# Designing a minibinder against a Dermacoccus XRE regulator

The target is an XRE family transcriptional regulator from Dermacoccus, or possibly one domain of it. The binding site spans several helices and nearby loops, and the binder is a helical miniprotein of 77 residues.

Target sequence: MTPIVDEPCAATAGYPQRMPRPSRPQPYALSADWPHAPSSDPAGEAARLLALNLAAAIRGRSARSVEAATGIDHTVIGKILNGKTWADLATITRLENAFDCDLWPTRSQRRNG

Starting binder: GEGLSEDEIEDIIDELIFLLALESPEFKREAERRVKEAKSAREKLRILKEMFEEAPEEFKEEFGEFFEEYEELIEEQ

The predicted pose of the binder on its target:
Amino acid sequence: MTPIVDEPCAATAGYPQRMPRPSRPQPYALSADWPHAPSSDPAGEAARLLALNLAAAIRGRSARSVEAATGIDHTVIGKILNGKTWADLATITRLENAFDCDLWPTRSQRRNG
Amino acid sequence: GEGLSEDEIEDIIDELIFLLALESPEFKREAERRVKEAKSAREKLRILKEMFEEAPEEFKEEFGEFFEEYEELIEEQ
Repeated sequence: MTPIVDEPCAATAGYPQRMPRPSRPQPYALSADWPHAPSSDPAGEAARLLALNLAAAIRGRSARSVEAATGIDHTVIGKILNGKTWADLATITRLENAFDCDLWPTRSQRRNG
Repeated sequence: GEGLSEDEIEDIIDELIFLLALESPEFKREAERRVKEAKSAREKLRILKEMFEEAPEEFKEEFGEFFEEYEELIEEQ
């Protein structure tokens, strides 16, 4: 008598993803009050601090001068500020080089307390 | 090129609210409250400009060029 295993055959039959992967929330959604409230998600907190540091770096500049200095379209900069996109490493690096300052927070800066 | 899309204009409005939020969380909430009843992007811009003028002088010196530039872009539509 062969035991009956009621589990579907997992080897090949379940290979396709069976449920859609949830989309990653945008950074602003990980803060209760963007950009003021800290996020409990470490990546969300890093994005929030990046946005605040970027806002400080653009103080006293026009949108046109920021675009000229960075080579980055200001709509992309605006989305980073608003937490409506996840900045990639290349973008962060270009911004830091253009403004000659650190924008991405250190691990100790992300540990708020 | 073409002019700004409605989505692009709303993104600019959201950025102006973000700039006001840098003054304080209270400025953010007030900007959101005031623009809630606005029926057009031009009306939203007028409200946000009024709030900008209420901000401390240091804040206005730091972000005035952004506000002027975005106001001009939206008014050209």

All structures and binding effects here are computed, not measured. Each candidate is compared with the baseline, the best design so far, and its changes are kept only if it ranks higher.

## Asp11Thr and Glu69Met

Binder Asp11, in helix 1, grazes target Lys79, Asn82 and Lys84, while Glu69, in helix 4, rests against target Ser62 and Ala63 and hydrogen-bonds to the backbone of Ala63 and Arg64. What happens when both acids go?

Predicted binding is greatly reduced, and the model cannot place the binder reliably. Methionine cannot reproduce a carboxylate's hydrogen bonds, which may matter, though Thr11 could also contribute.

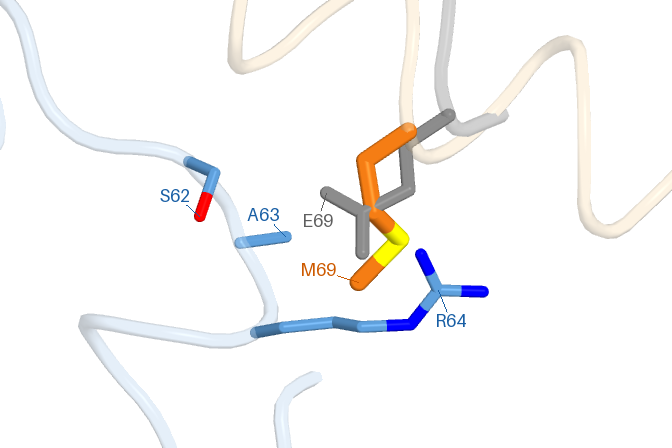
Glu69Met beside target Ser62, Ala63 and Arg64, with the old side chain gray, the new one orange and target residues blue. These views use one predicted model apiece and draw its polar contacts as dashes; the text counts only contacts that most of the models share.

## Lys28Phe and Glu69Trp

Binder Lys28, in helix 2, forms a salt bridge with target Asp33 and a hydrogen bond to the Trp34 backbone. Glu69 bonds to the target backbone at Ala63 and Arg64. Can aromatic rings serve instead?

The candidate ranks far lower, with no dependable placement. Both changes trade charge for bulk and probably forfeit those polar contacts.

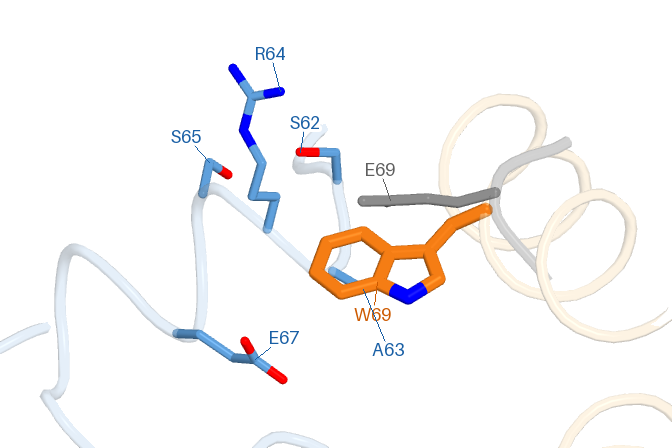
Glu69Trp near target Ser62, Ala63 and Arg64.

## Phe18Val

Binder Phe18, in helix 1, nestles among target Trp34, Pro35, Ala55, Leu81 and Asn82. How does a smaller hydrophobic residue fare?

It is predicted to bind worse, and its position on the target becomes uncertain. Valine is probably too short to fill this largely nonpolar patch.

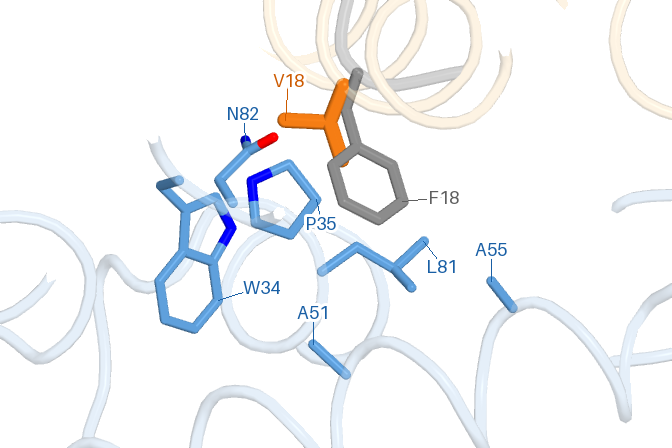
Phe18Val among target Trp34, Pro35, Ala55, Leu81 and Asn82.

## Glu15Ile, Phe18Trp, Ala21Val and Phe63Gly

Binder Glu15 lies against target Gly78, Phe18 fills the patch by Leu81, Ala21 makes a backbone hydrogen bond with His36, and Phe63 leans on Arg59. What follows from changing all four?

The predicted effect is strongly negative, and no clear complex emerges. Glycine removes a packing side chain and may weaken helix 4, but no single change can be blamed.

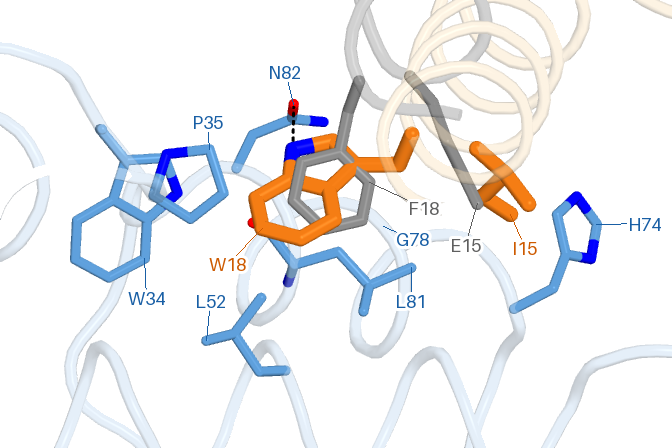
Phe18Trp and Glu15Ile near target Trp34, Pro35, Gly78 and Leu81.

## Glu62Asp

Binder Glu62, in helix 4, lies along target Arg59, forms a salt bridge with it and shares a backbone hydrogen bond with Gly60. Does shortening the acid matter?

Predicted binding is greatly improved, and Asp62 enters the baseline. It keeps the Arg59 packing and the Gly60 bond, while binder Phe63 now reaches target Ile58. The salt bridge is absent here, though it returns in later designs. A shorter side chain may let the helix sit more snugly.

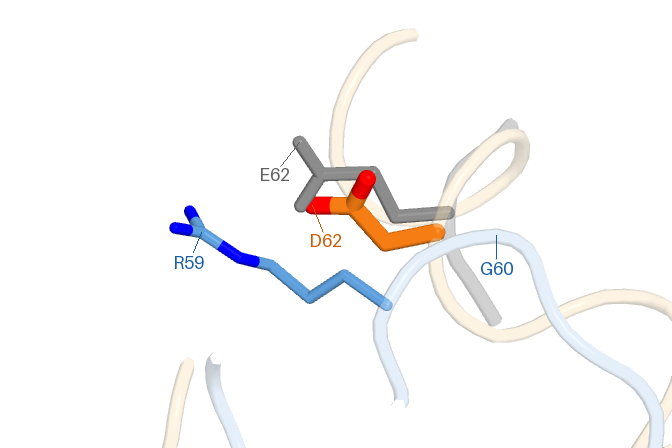
Glu62Asp with target Arg59 and Gly60.

## Ala21Ser

Binder Ala21, late in helix 1, hydrogen-bonds to target His36 through its backbone. What does an added hydroxyl do?

Predicted binding is essentially unchanged, so alanine stays. The bond persists, and binder Phe18 picks up contact with target Asn82. A backbone interaction presumably works with either small side chain.

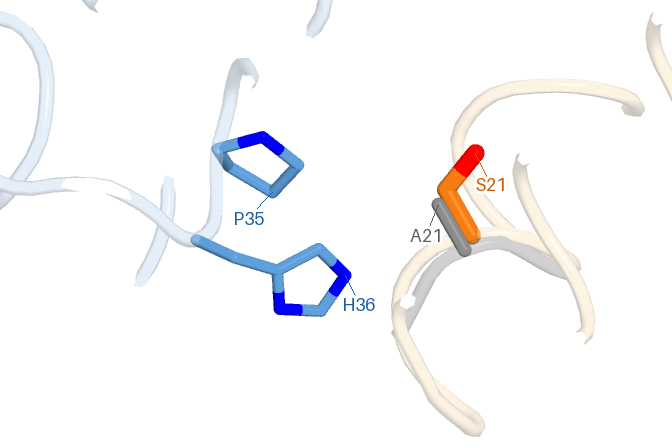
Ala21Ser beside target Pro35 and His36.

## Ser40Thr, Phe63Tyr and Tyr70Leu

Binder Ser40 sits in a loop with no lasting target contact. In helix 4, Phe63 presses against target Ile58 and Arg59, and Tyr70 against Ala63 and His74. How does this trio compare?

It ranks higher, and all three changes are kept. Tyr63 preserves the ring's contacts, extends them to target Ala55 and hydrogen-bonds to that residue's backbone. Thr40 stays off the interface, and Leu70 only brushes target His74, which binder Leu73 now meets. Binder Phe66 loses its packing with target Arg61. The new hydrogen bond is a plausible source of the gain, but it is not tested alone.

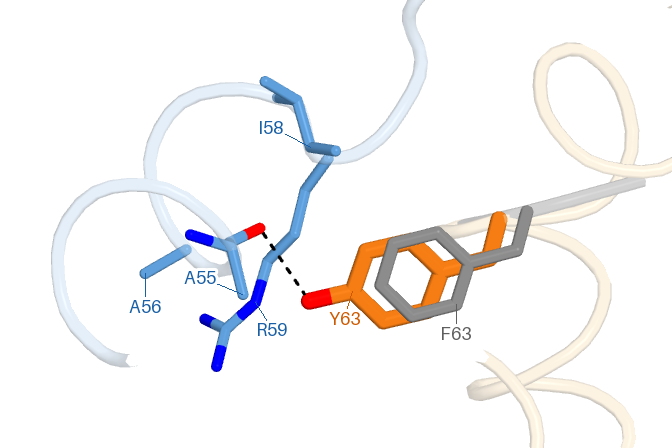
Phe63Tyr with target Ala55, Ile58 and Arg59.

## Leu22Ile and Lys28Asn

Binder Leu22, in helix 1, touches target Ala55, and Lys28 ties into Asp33 and Trp34. What do an isomer and a short amide bring?

The candidate is much less likely to bind, by the model, and it docks differently. Ile22 meets target Ala55, Ile58 and Arg59, while Asn28 hydrogen-bonds to Asn82. Losing the lysine's salt bridge may free the binder to shift.

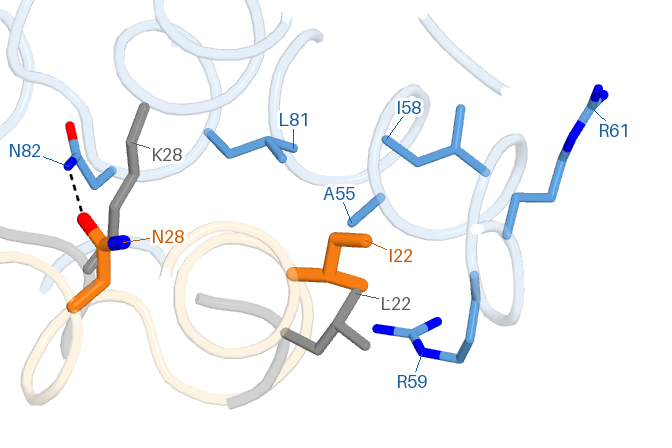
Leu22Ile and Lys28Asn with target Ala55, Ile58, Arg59 and Asn82.

## Phe18Lys, Ala21Gly, Arg29Gln and Glu65Phe

Binder Phe18 occupies the patch by target Leu81, Ala21 bonds to His36, Arg29 pairs with Asp33, and Glu65 touches Ser62. How does the interface respond?

Predicted binding falls sharply, and the binder moves. Lys18 forms salt bridges with target Glu96 and Asp102, Phe65 meets Arg24, Ala43 and Trp86, and Gly21 and Gln29 make no lasting contact. A charge at position 18 probably suits the original nonpolar patch poorly.

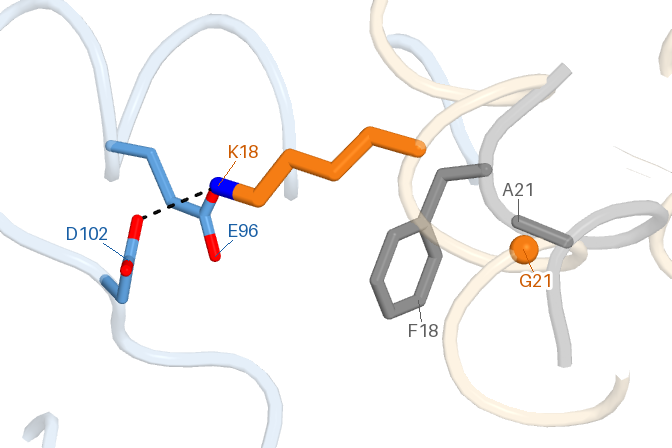
Phe18Lys and Ala21Gly, shown with target Glu96 and Asp102.

## Asp14Glu, Ala21Ser, Tyr63Glu and Glu69Tyr

Binder Asp14 pairs with target Lys84, Ala21 bonds to His36, and Tyr63 covers Ala55, Ile58 and Arg59. Glu69 hydrogen-bonds along target Ser62 to Arg64 and now has a salt bridge with Arg64. What comes of this rearrangement?

The design ranks far lower and has no convincing placement. Ala21Ser is neutral alone, so suspicion falls on the others, especially the loss of the ring at 63 and the acid at 69.

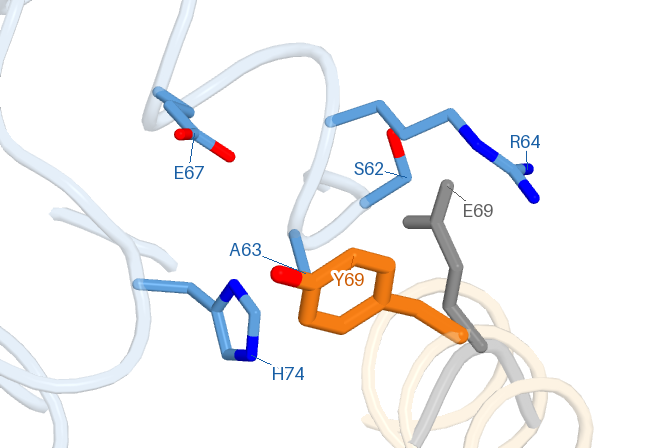
Glu69Tyr near target Ser62, Ala63 and Arg64.

## Ser24Glu

Binder Ser24, in the loop between helices 1 and 2, makes only glancing contact with target His36. What is the effect of glutamate here?

It is strongly negative in the prediction, leaving the binding mode unresolved. So faint a contact does not explain this. A small residue may be needed to shape the turn or leave room for the target.

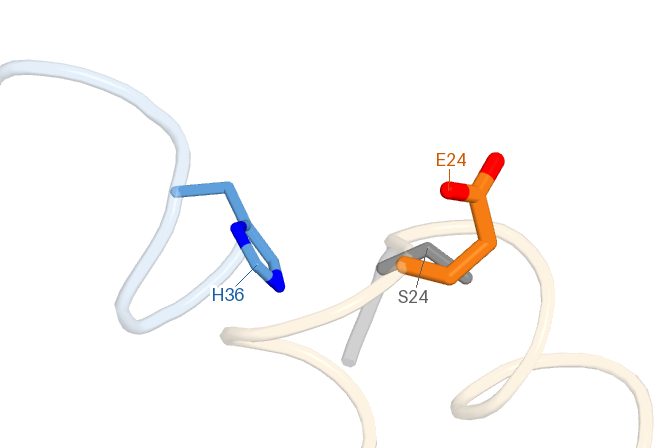
Ser24Glu beside target His36.

## Glu15Tyr and Leu70Asn

Binder Glu15 lies against target Gly78, and Leu70 skims His74. How do a ring and an amide perform?

Together they are predicted to bind much worse. Tyr15 touches target Gly78 and Leu81, and Asn70 still skims His74. Elsewhere, binder Asp62 and Glu69 lose their salt bridges to target Arg59 and Arg64, which suggests that helix 4 sits less well.

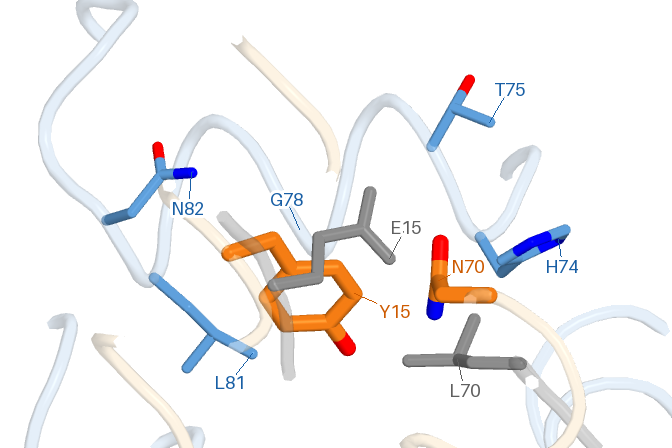
Glu15Tyr and Leu70Asn near target His74, Gly78 and Leu81.

## Asp14Ser, Phe18Leu, Ser24Asp and Glu65Phe

Binder Asp14 pairs with target Lys84, Phe18 fills the patch by Leu81, Ser24 grazes His36, and Glu65 touches Ser62. Where does this combination rank?

It falls far below the baseline, and the model finds no reliable arrangement. The acid at 24 echoes Ser24Glu and may be enough, although the other changes could contribute.

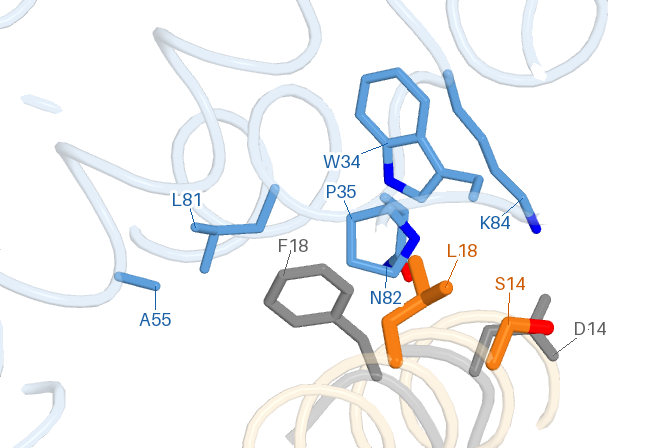
Phe18Leu and Asp14Ser near target Trp34, Leu81, Asn82 and Lys84.

## Lys28Arg

Binder Lys28 engages the side chain of target Asp33 and the backbone of Trp34. How does another positive residue compare?

Predicted binding is greatly reduced. Arg28 makes the same salt bridge and hydrogen bond, so the contacts do not explain the drop. Its broader tip may fit less well than lysine's compact amine.

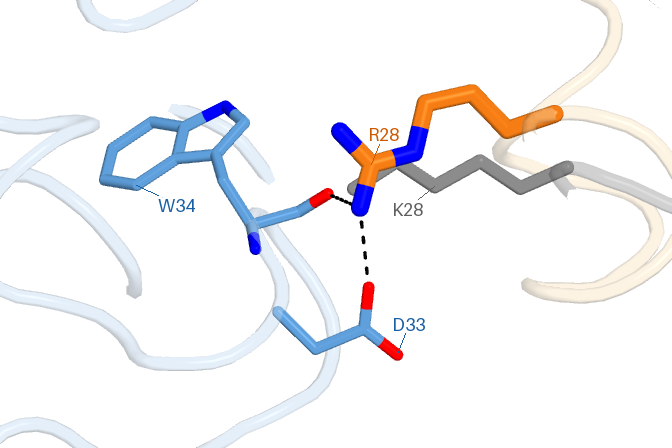
Lys28Arg with target Asp33 and Trp34.

## Pro25Gly, Arg29Lys, Asp62Gly and Glu69Asp

Binder Pro25 rests against target His36, while Arg29, Asp62 and Glu69 form salt bridges with Asp33, Arg59 and Arg64, respectively. What happens when all four shrink?

The candidate is far less likely to bind, by the model. Those salt bridges vanish and Gly25 only grazes the target, although Gly62 and Asp69 keep their hydrogen bonds. New contacts, including binder Glu76 pairing with target Arg64, do not compensate. The glycines may also loosen their helices.

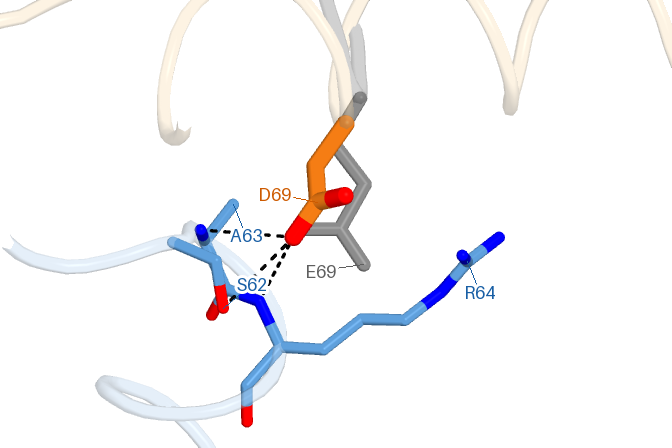
Glu69Asp with target Ser62, Ala63 and Arg64.

## Asp11Glu and Glu15Leu

In helix 1, binder Asp11 now forms a salt bridge with target Lys79, and Glu15 lies against Gly78. What do a longer acid and a leucine do?

Predicted binding is improved, and both join the baseline. Leu15 covers target Gly78, while Glu11 only brushes Thr75 and Lys79. Binder Asp14 trades its salt bridge with target Lys84 for a backbone hydrogen bond with Asn82, and binder Leu73 leaves target His74. Leucine may suit the bare surface at a glycine better than a charge does, though the two changes are not separated.

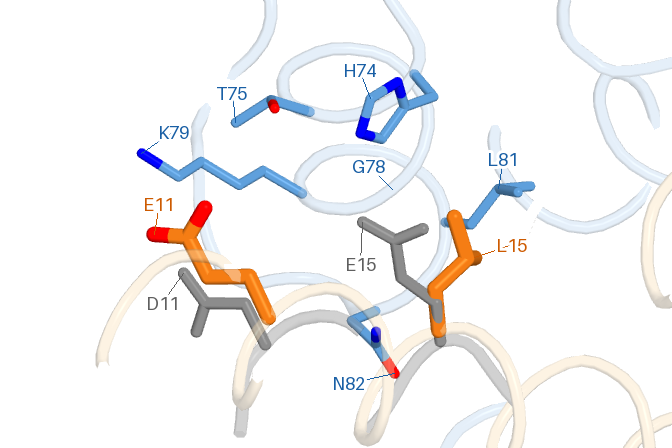
Glu15Leu and Asp11Glu near target Thr75, Gly78 and Lys79.

## Leu22Asn, Ser24Pro and Leu70Glu

Binder Leu22 touches target Ala55, Ser24 grazes His36, and Leu70 now rests against His74. How do two polar residues and a proline fare?

They rank far lower, with the binder's placement in doubt. Lost hydrophobic packing and a stiffened loop are both plausible causes.

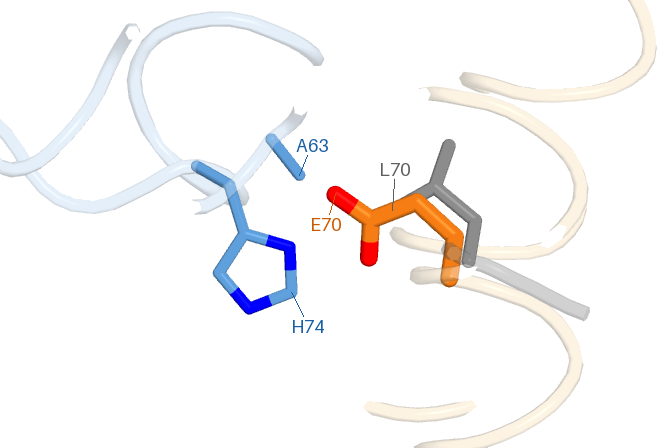
Leu70Glu near target Ala63 and His74.

## Glu2Arg, Phe18Ile, Leu48Ala and Phe66Met

Binder Glu2, near the N-terminus, and Leu48, in helix 3, make no lasting target contact. Phe18 touches target Trp34, Pro35, Leu81 and Asn82. Phe66 meets target Ile58, Ser62, Ala63 and Val66, and shares a backbone bond with Arg61. What results from these four changes?

The candidate is predicted to bind better and becomes the baseline. Ile18 retains target Leu81 and Asn82, Met66 retains Ile58, Ser62 and Ala63, and Arg2 and Ala48 stay off the interface. Binder Leu15, Ser24 and Lys28 gain contacts with target His74, His36 and Trp34, respectively, while Glu69 loses its hydrogen bond to target Ser62. Slimmer side chains may let the neighbors settle closer, with isoleucine offering more bulk than valine, but credit belongs to the set.

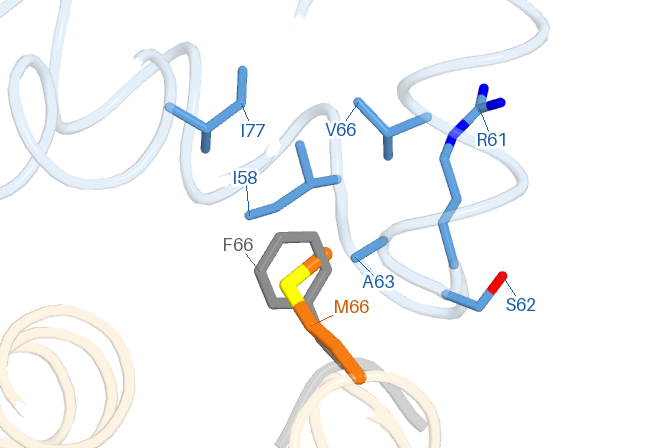
Phe66Met among target Ile58, Ser62, Ala63 and Val66.

## Leu22Lys and Glu69Leu

Binder Leu22 sits against target Pro35 and Ala55, while Glu69 bonds to the Ala63 and Arg64 backbone and pairs with Arg64. What if the first becomes charged and the second nonpolar?

Predicted binding drops steeply, and no trustworthy complex forms. Each new side chain seems mismatched, with a charge on a nonpolar surface and a hydrocarbon facing polar groups.

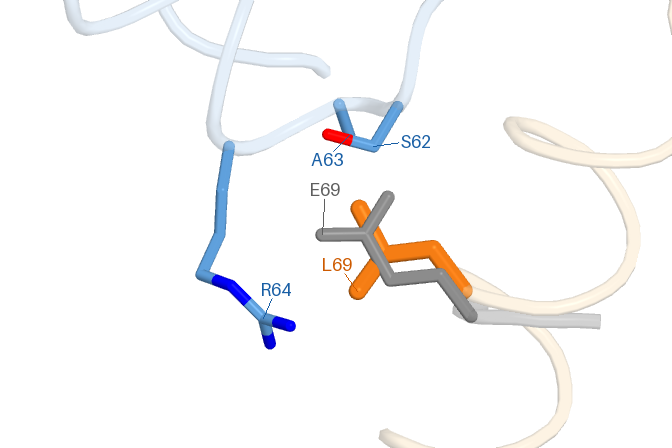
Glu69Leu near target Ser62, Ala63 and Arg64.

## The final design

The best design carries Glu2Arg, Asp11Glu, Glu15Leu, Phe18Ile, Ser40Thr, Leu48Ala, Glu62Asp, Phe63Tyr, Phe66Met and Tyr70Leu. It ranks far above the start, and its interface is predicted with confidence.

Final binder: GRGLSEDEIEEIIDLLIILLALESPEFKREAERRVKEAKTAREKLRIAKEMFEEAPEEFKEDYGEMFEELEELIEEQ

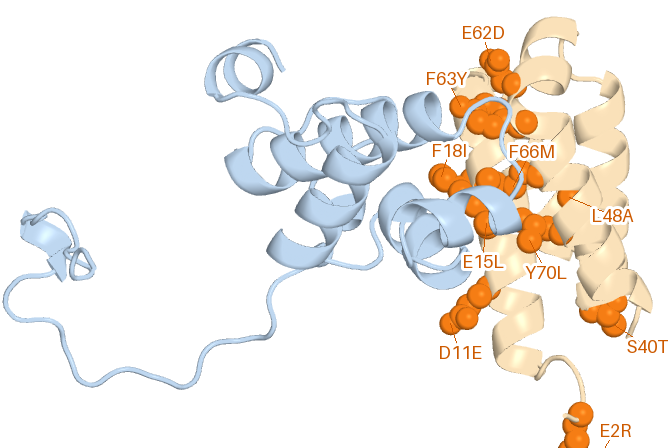
The final complex, with the target pale blue, the binder pale orange and side chains that differ from the start as orange spheres.

## What this target wants from a binder

Along binder helix 1, the predictions favor hydrophobic side chains: Leu15 over target His74 and Gly78, Ile18 against Leu81 and Asn82, and Leu22 against Pro35 and Ala55. Binder Glu11 adds a salt bridge with target Lys79. Around the following turn, they favor small residues at 21 and 24 beside target His36, and lysine at 28 for target Asp33 and Trp34.

On helix 4, they favor Asp62 at target Arg59, the clearest gain from a single change, and Glu69 at target Arg64. Binder Tyr63 supplies both a ring and a hydrogen bond at target Ala55, while Met66 and Leu70 cover target Ile58, Ala63 and His74.

Single changes argue against valine at binder position 18, glutamate at 24 and arginine at 28. Evidence from combined changes is less certain, but it disfavors replacing Glu69, putting polar residues at 22 or 70, and introducing glycine into the contacting helices.